Client: Which surface of the target does this antibody Fv cover?

Consultant: A loop, the adjoining helix and a nearby strand of a DUF4174 domain-containing protein from Methylobacterium. Every structure and binding verdict here comes from computation, not experiment.

Client: The target sequence is: MRLGLMIGATLLGIGAAEAAEDALARYRGVSRVLVLSAPDAADPNLAAQRAILAKAAPGVRERDLVTLEAIGDTPEAHRLRGALGLPGGTFRVVLVGKDGGAKRTDSSPLAAGALFDTIDAMPMRRDERRR

The starting design, numbered sequentially along each chain, is: VH: QVQLVQSGAEVKKPGASVKVSCKASGYTFTSYSIHWVRQAPGQGLEWIGYINPKSGRTYYNQKFKNRVTMTRDTSTSTAYMELSRLRSEDTAVYYCARLYIPPSTGTGSFDIWGQGTTLTVSS VL: DIQMTQSPSSLSASVGDRVTITCKASQSIFYNGKDYLNWYQQKPGKAPKLLIYAASNLQSGVPSRFSGSGSGTDFTLTISPVQAEDFATYYCQQTLPFPYTFGAGTKLELK

The two are predicted to dock like this:
């Protein structure tokens, strides 16, 4: 009875918002997420951002950073953009912290130095480094 | 059948322009970017740039950006590449190619190529 | 720009041989769990033909005697056993950043 009501209320609230948020929920508490949104797969800003991340792979790995892509008009792309309030017609890169909060959004490729500086300033990252 | 068919061979003088066509058939033209690649005689392959047929957006190799223009006509499923201020060094076979991105990998590759258009630039 | 270095520039082989062609990228082309490396075959007077995508994936319709391996910066195309129709020039290509770049090619000739 009370469990059924709590589940019903939780599922109702989660159901509507979760359609937009489920794309990122699995990373909370586990990984930082860099979301690359582009209007198509050949977008030059997307290509540049990919190369930056490939070159900086050790630093990306050290910071528990996972990359997700929202390309074109697929249902997956719409879901991920919806979770972050992103437009579909232009390039965006968003850094999401382990707490699930968007920490920065940029309209051009984010350099590895700026990315790592932003992550390294986070309280949870400073705690990780004290070990 | 999926194919890209290019316009015929061209002979030009230095300083002229050339416009090569690439007609797509057998697939949805606006769903895949069209890339242009050239090959000088006895040489390797050089990427020139691409056009997104849906939006018309282009991106050019900086080596060519002041001399190349890529366009398309969606009503005829045809992409075009125009190269201006031709030099003898522009003598090459020019290919169009479709970029395919398999869902399983998310990586791009040129899975369909045009037959090539030979351009000769000579005095 | 990412430079793609192939070796050897040419090699001779007999039908039945195993041949190996290498390709080295000037920086890593491994991103998000995948390598952005393709292999193409080109015969004289013909357009290139895609053989391998994402370093190791065989394109539909390509014989299983072709295989690709490697990751990051170092890649290999293997042909085993070589057949008469395999004498051609082979190119690697990266498609991670623009400009897309190709290796200079490896010509496989009949011994």

What happens with VH Tyr50 to Ser and VH Arg57 to His?

Consultant: That design is predicted to bind far more weakly. In CDR-H2, Tyr50 rests against target Ala42 and hydrogen-bonds to its backbone, while Arg57 forms a salt bridge with target Asp43. Neither shorter replacement keeps a steady contact. VH Ile101 also loses target Ala41, and VL Phe98 loses target Ala47. The start remains the incumbent, the best design so far.

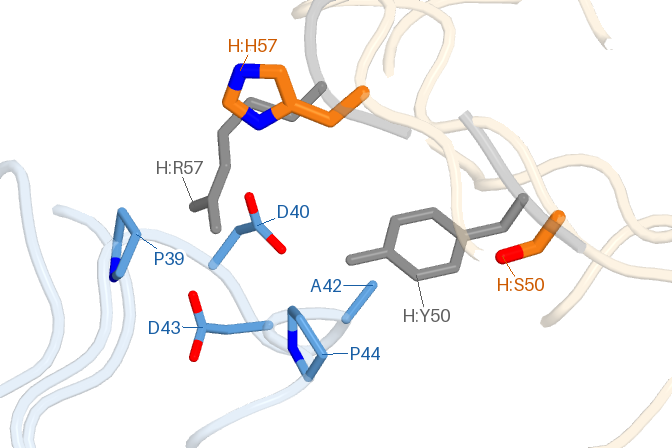
VH Tyr50 to Ser and Arg57 to His near target Ala42 and Asp43, with old side chains gray, new ones orange and target residues blue. These views use one predicted model apiece and draw its polar contacts as dashes; the text goes by what most predictions agree on, which may be fewer bonds.

Client: How about VL Phe30 to Leu with VL Phe98 to Met?

Consultant: The pair is expected to hurt. In CDR-L3, Met98 keeps the ring's contacts with target Ala42 and Pro44 but misses Ala47. Either residue at VL 30 only grazes target Ala54. The lost packing may be the cost, despite a new contact between VL Gln27 and target Lys55.

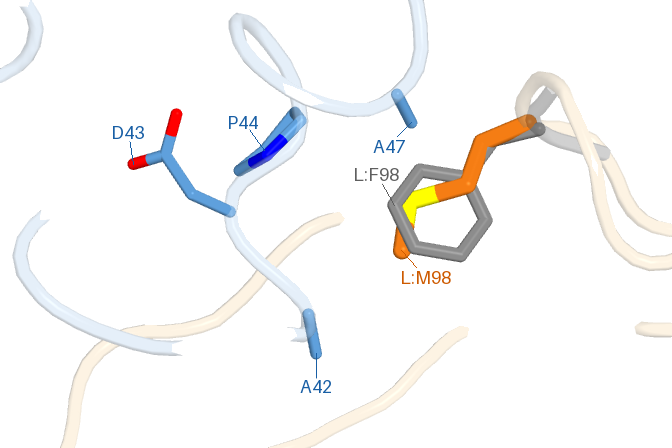
VL Phe98 to Met beside target Ala42, Pro44 and Ala47.

Client: And VL Asn32 to His with VL Leu96 to Trp?

Consultant: By the model, this design is far less likely to bind. Leu96 lies against target Arg50 and Ala51, while Asn32 brushes target Thr67. Tryptophan may crowd the helix, but the variant cannot be placed reliably, so its contacts are unknown.

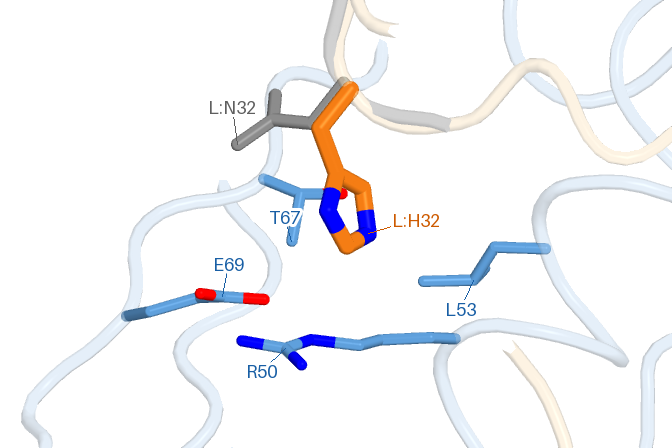
VL Asn32 to His, overlaid on the incumbent's pose, near target Thr67 and Glu69.

Client: What about VH Gly106 to Asn and VL Tyr31 to Trp?

Consultant: Predicted binding is much weaker. Tyr31, in CDR-L1, nestles against target Arg50, Leu53 and Glu69 and hydrogen-bonds to that glutamate; Gly106 hardly reaches target Arg50. Tryptophan is larger and lacks the hydroxyl, which might matter, though no dependable pose emerges to show it.

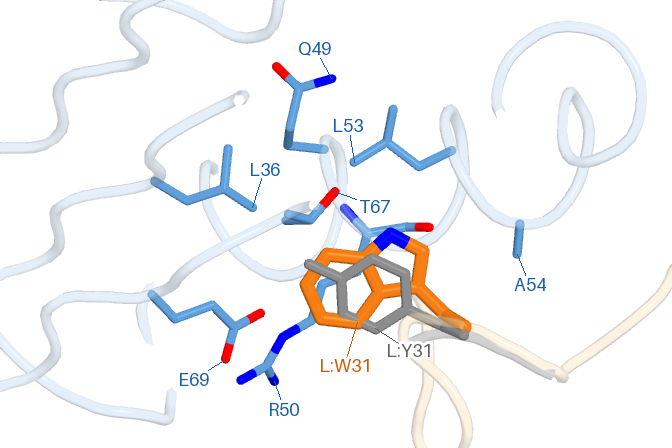
VL Tyr31 to Trp, overlaid on the incumbent's pose, among target Arg50, Leu53 and Glu69.

Client: How do VH Tyr50 to Trp and VH Ile101 to Trp fare?

Consultant: Together they are expected to hurt. Trp50 keeps target Ala42 and adds Pro44, but gives up tyrosine's hydrogen bond to the backbone. Trp101, in CDR-H3, keeps target Ala41 and adds Ile71. One reading is that extra packing does not repay the lost hydrogen bond.

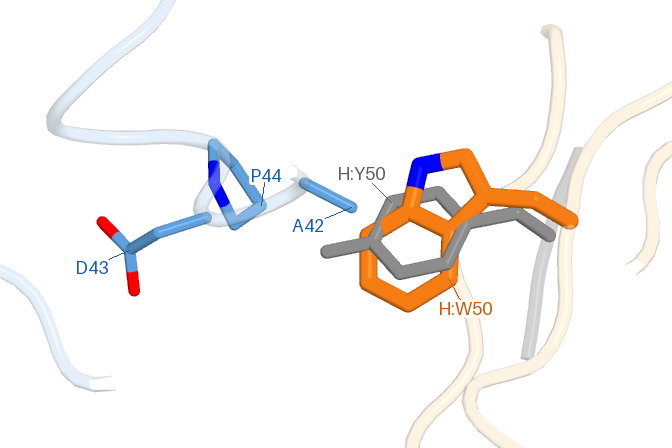
VH Tyr50 to Trp beside target Ala42, Asp43 and Pro44.

Client: What of VH Tyr59 to Ile with VL Tyr31 to Asp?

Consultant: The model makes binding far less likely. Tyr59 normally covers target Pro44. Aspartate at VL 31 removes the ring and would bring negative charge toward target Glu69. Either replacement could be responsible, and the new arrangement is too uncertain to read.

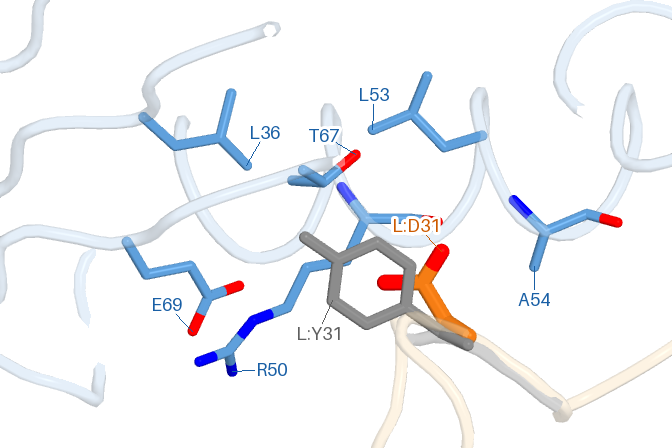
VL Tyr31 to Asp, overlaid on the incumbent's pose, near target Arg50, Leu53 and Glu69.

Client: And VH Gly106 to Asp with VL Lys34 to Asn?

Consultant: Predicted binding is about the same, so the incumbent stays. Where glycine skims target Arg50, Asp106 sits near the like-charged target Glu69. VL 34 has no lasting contact before or after. The contacts don't explain why the apparent repulsion is tolerated.

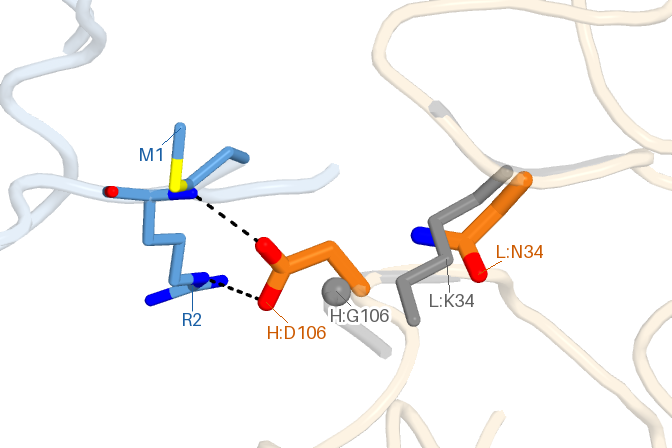
VH Gly106 to Asp and VL Lys34 to Asn, with target Met1 and Arg2.

Client: What do VH Asn52 to Tyr and VL Leu96 to Val do?

Consultant: They are expected to make little difference and are not kept. Tyr52 trades a hydrogen bond to target Asp40 for packing against it. Val96 preserves leucine's contacts with target Arg50 and Ala51, and VH Arg57 gains one with target Pro44. A smaller aliphatic side chain seems adequate at VL 96.

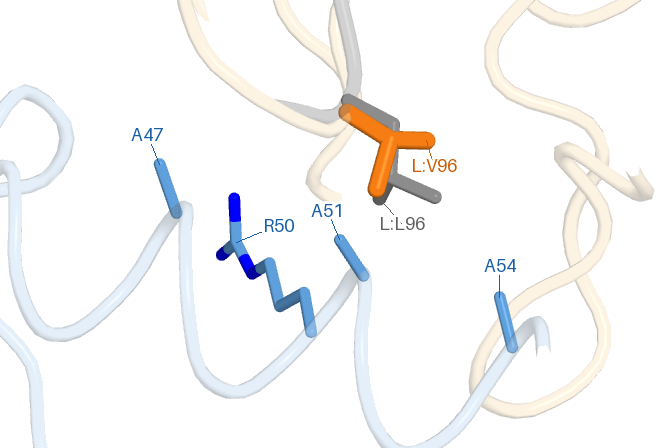
VL Leu96 to Val beside target Arg50 and Ala51.

Client: How about VL Tyr31 to Lys with VL Tyr36 to Thr?

Consultant: This design is predicted to bind much more weakly. Lysine could in principle pair with target Glu69, but it lacks tyrosine's flat packing face. Tyr36 has only a glancing contact with target Arg50 to lose. With no trustworthy pose, blaming the missing ring at VL 31 remains an inference.

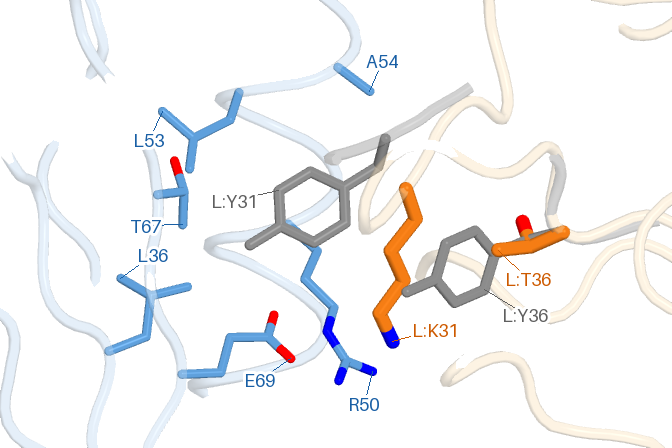
VL Tyr31 to Lys and Tyr36 to Thr, overlaid on the incumbent's pose, near target Arg50 and Glu69.

Client: And VL Phe30 to Trp with VL Tyr31 to Gln?

Consultant: Those are expected to hurt badly. The binder sits differently: Gln31 touches target Arg50 and Ala54, without tyrosine's contacts to Leu53 and Glu69. Trp30 loses even the faint touch on target Ala54. A hydrogen-bonding side chain apparently does not suffice at VL 31.

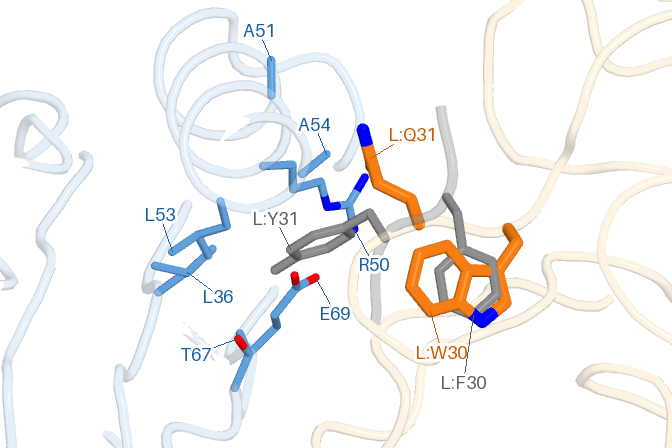
VL Tyr31 to Gln and Phe30 to Trp near target Arg50, Ala54 and Glu69.

Client: What about VL Tyr31 to Arg and VL Tyr36 to Met?

Consultant: Binding is far less likely, by the model, and no credible placement shows where either side chain goes. Arginine's charge complements target Glu69, yet it may not reproduce tyrosine's fit, and it could repel target Arg50.

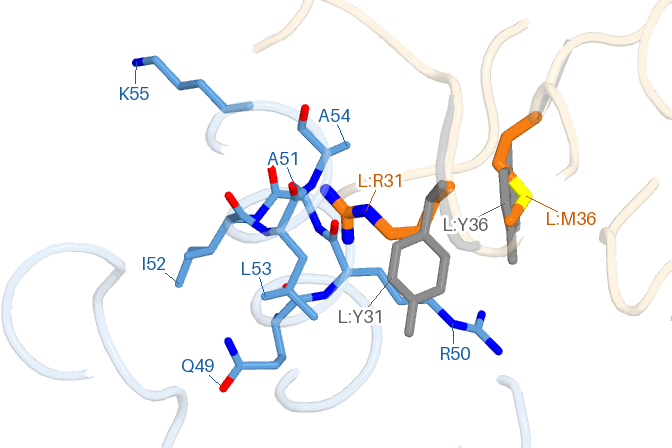
VL Tyr31 to Arg and Tyr36 to Met, overlaid on the incumbent's pose, near target Arg50, Leu53 and Ala54.

Client: What happens with VH Ile101 to Gln and VL Tyr36 to Phe?

Consultant: This design is predicted to bind far more tightly and becomes the incumbent. Gln101 retains the packing on target Ala41 and adds a hydrogen bond to Arg50, which isoleucine cannot make. Phe36 settles against that same arginine, which tyrosine only brushes.

VH Tyr50 moves its hydrogen bond from target Ala42 to Asp40 and gains packing on Asp40 and Pro44, while VL Leu96 and Pro97 leave target Ala51. Better engagement of target Arg50 plausibly explains the gain, but neither replacement can be credited alone.

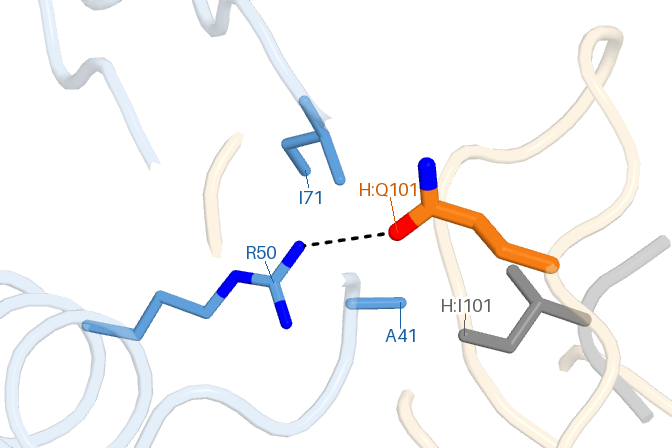
VH Ile101 to Gln among target Ala41, Arg50 and Ile71.

Client: On that background, what of VH Gly108 to Glu and VL Phe98 to Gln?

Consultant: They are expected to help, and both carry forward. Where glycine makes no steady contact, Glu108 in CDR-H3 meets target Ala41 and forms a salt bridge with Arg50. Gln98 exchanges the ring's packing on target Ala42 and Pro44 for a hydrogen bond to Ala42's backbone and contact with Ala47.

VH Tyr50 regains its bond to that backbone, while VH Gln101 loses its bond to target Arg50. Pairing the charge and satisfying the backbone may both contribute.

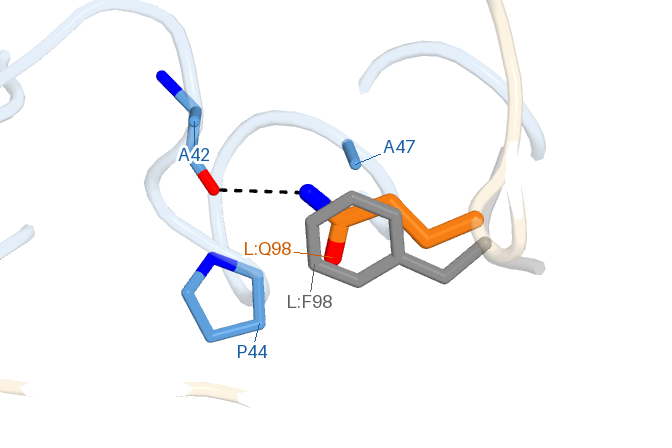
VL Phe98 to Gln beside target Ala42, Pro44 and Ala47.

Client: And VH Leu99 to Val with VL Phe30 to His?

Consultant: That design is less likely to bind than the incumbent, by the model. Leu99, in CDR-H3, lies against target Ala41 and Ala42; the shorter valine holds neither. VH Tyr50 loses its backbone hydrogen bond, and VH Glu108 loses its salt bridge while gaining contact with target Ala42. His30 grazes target Ala54 as phenylalanine does, so valine is the likelier cause.

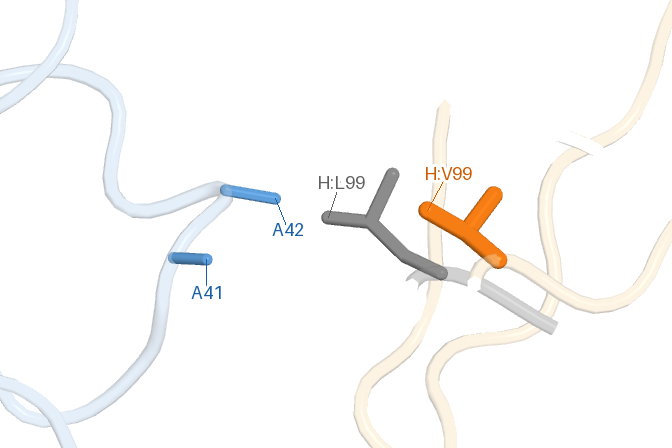
VH Leu99 to Val beside target Ala41 and Ala42.

Client: Which design comes out best overall?

Consultant: The one carrying VH Ile101 to Gln, VH Gly108 to Glu, VL Tyr36 to Phe and VL Phe98 to Gln. It is predicted to bind far more tightly than the start, with a confidently modelled interface.

Its sequence is: VH: QVQLVQSGAEVKKPGASVKVSCKASGYTFTSYSIHWVRQAPGQGLEWIGYINPKSGRTYYNQKFKNRVTMTRDTSTSTAYMELSRLRSEDTAVYYCARLYQPPSTGTESFDIWGQGTTLTVSS VL: DIQMTQSPSSLSASVGDRVTITCKASQSIFYNGKDFLNWYQQKPGKAPKLLIYAASNLQSGVPSRFSGSGSGTDFTLTISPVQAEDFATYYCQQTLPQPYTFGAGTKLELK

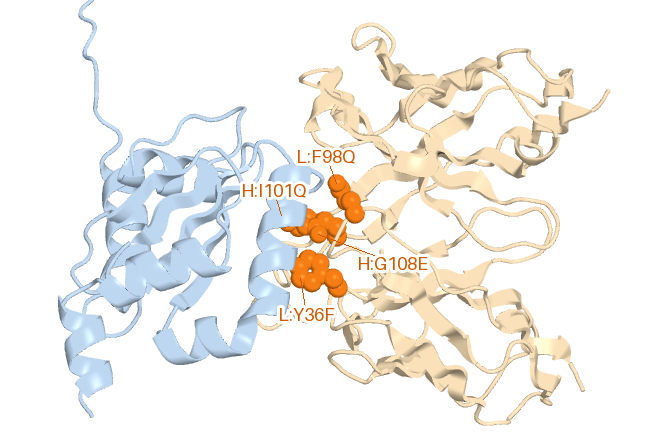
The whole final complex, with the target pale blue, the binder pale orange and side chains that differ from the start as orange spheres.

Client: So what does this target want from a binder?

Consultant: The predictions favor surrounding target Arg50 with an acid at VH 108, phenylalanine at VL 36, a modest aliphatic residue at VL 96 and tyrosine at VL 31, which also reaches target Leu53 and Glu69.

Along the target's Asp40 to Pro44 stretch, they favor hydrogen bonds from VH Tyr50 and VL Gln98, with packing from VH Tyr59, Leu99 and Gln101. VH Asn52 bonds to target Asp40 but appears more replaceable. Nearby, VH Lys54 pairs with target Asp73, and VH Arg57 now bonds to the backbone of target Gly89.

They disfavor replacing VL Tyr31 or VH Tyr50, shortening VH Leu99, and putting tryptophan at VL 96. Because the replacements come in pairs, each preference is an inference; keeping VL Tyr31 has the most consistent support.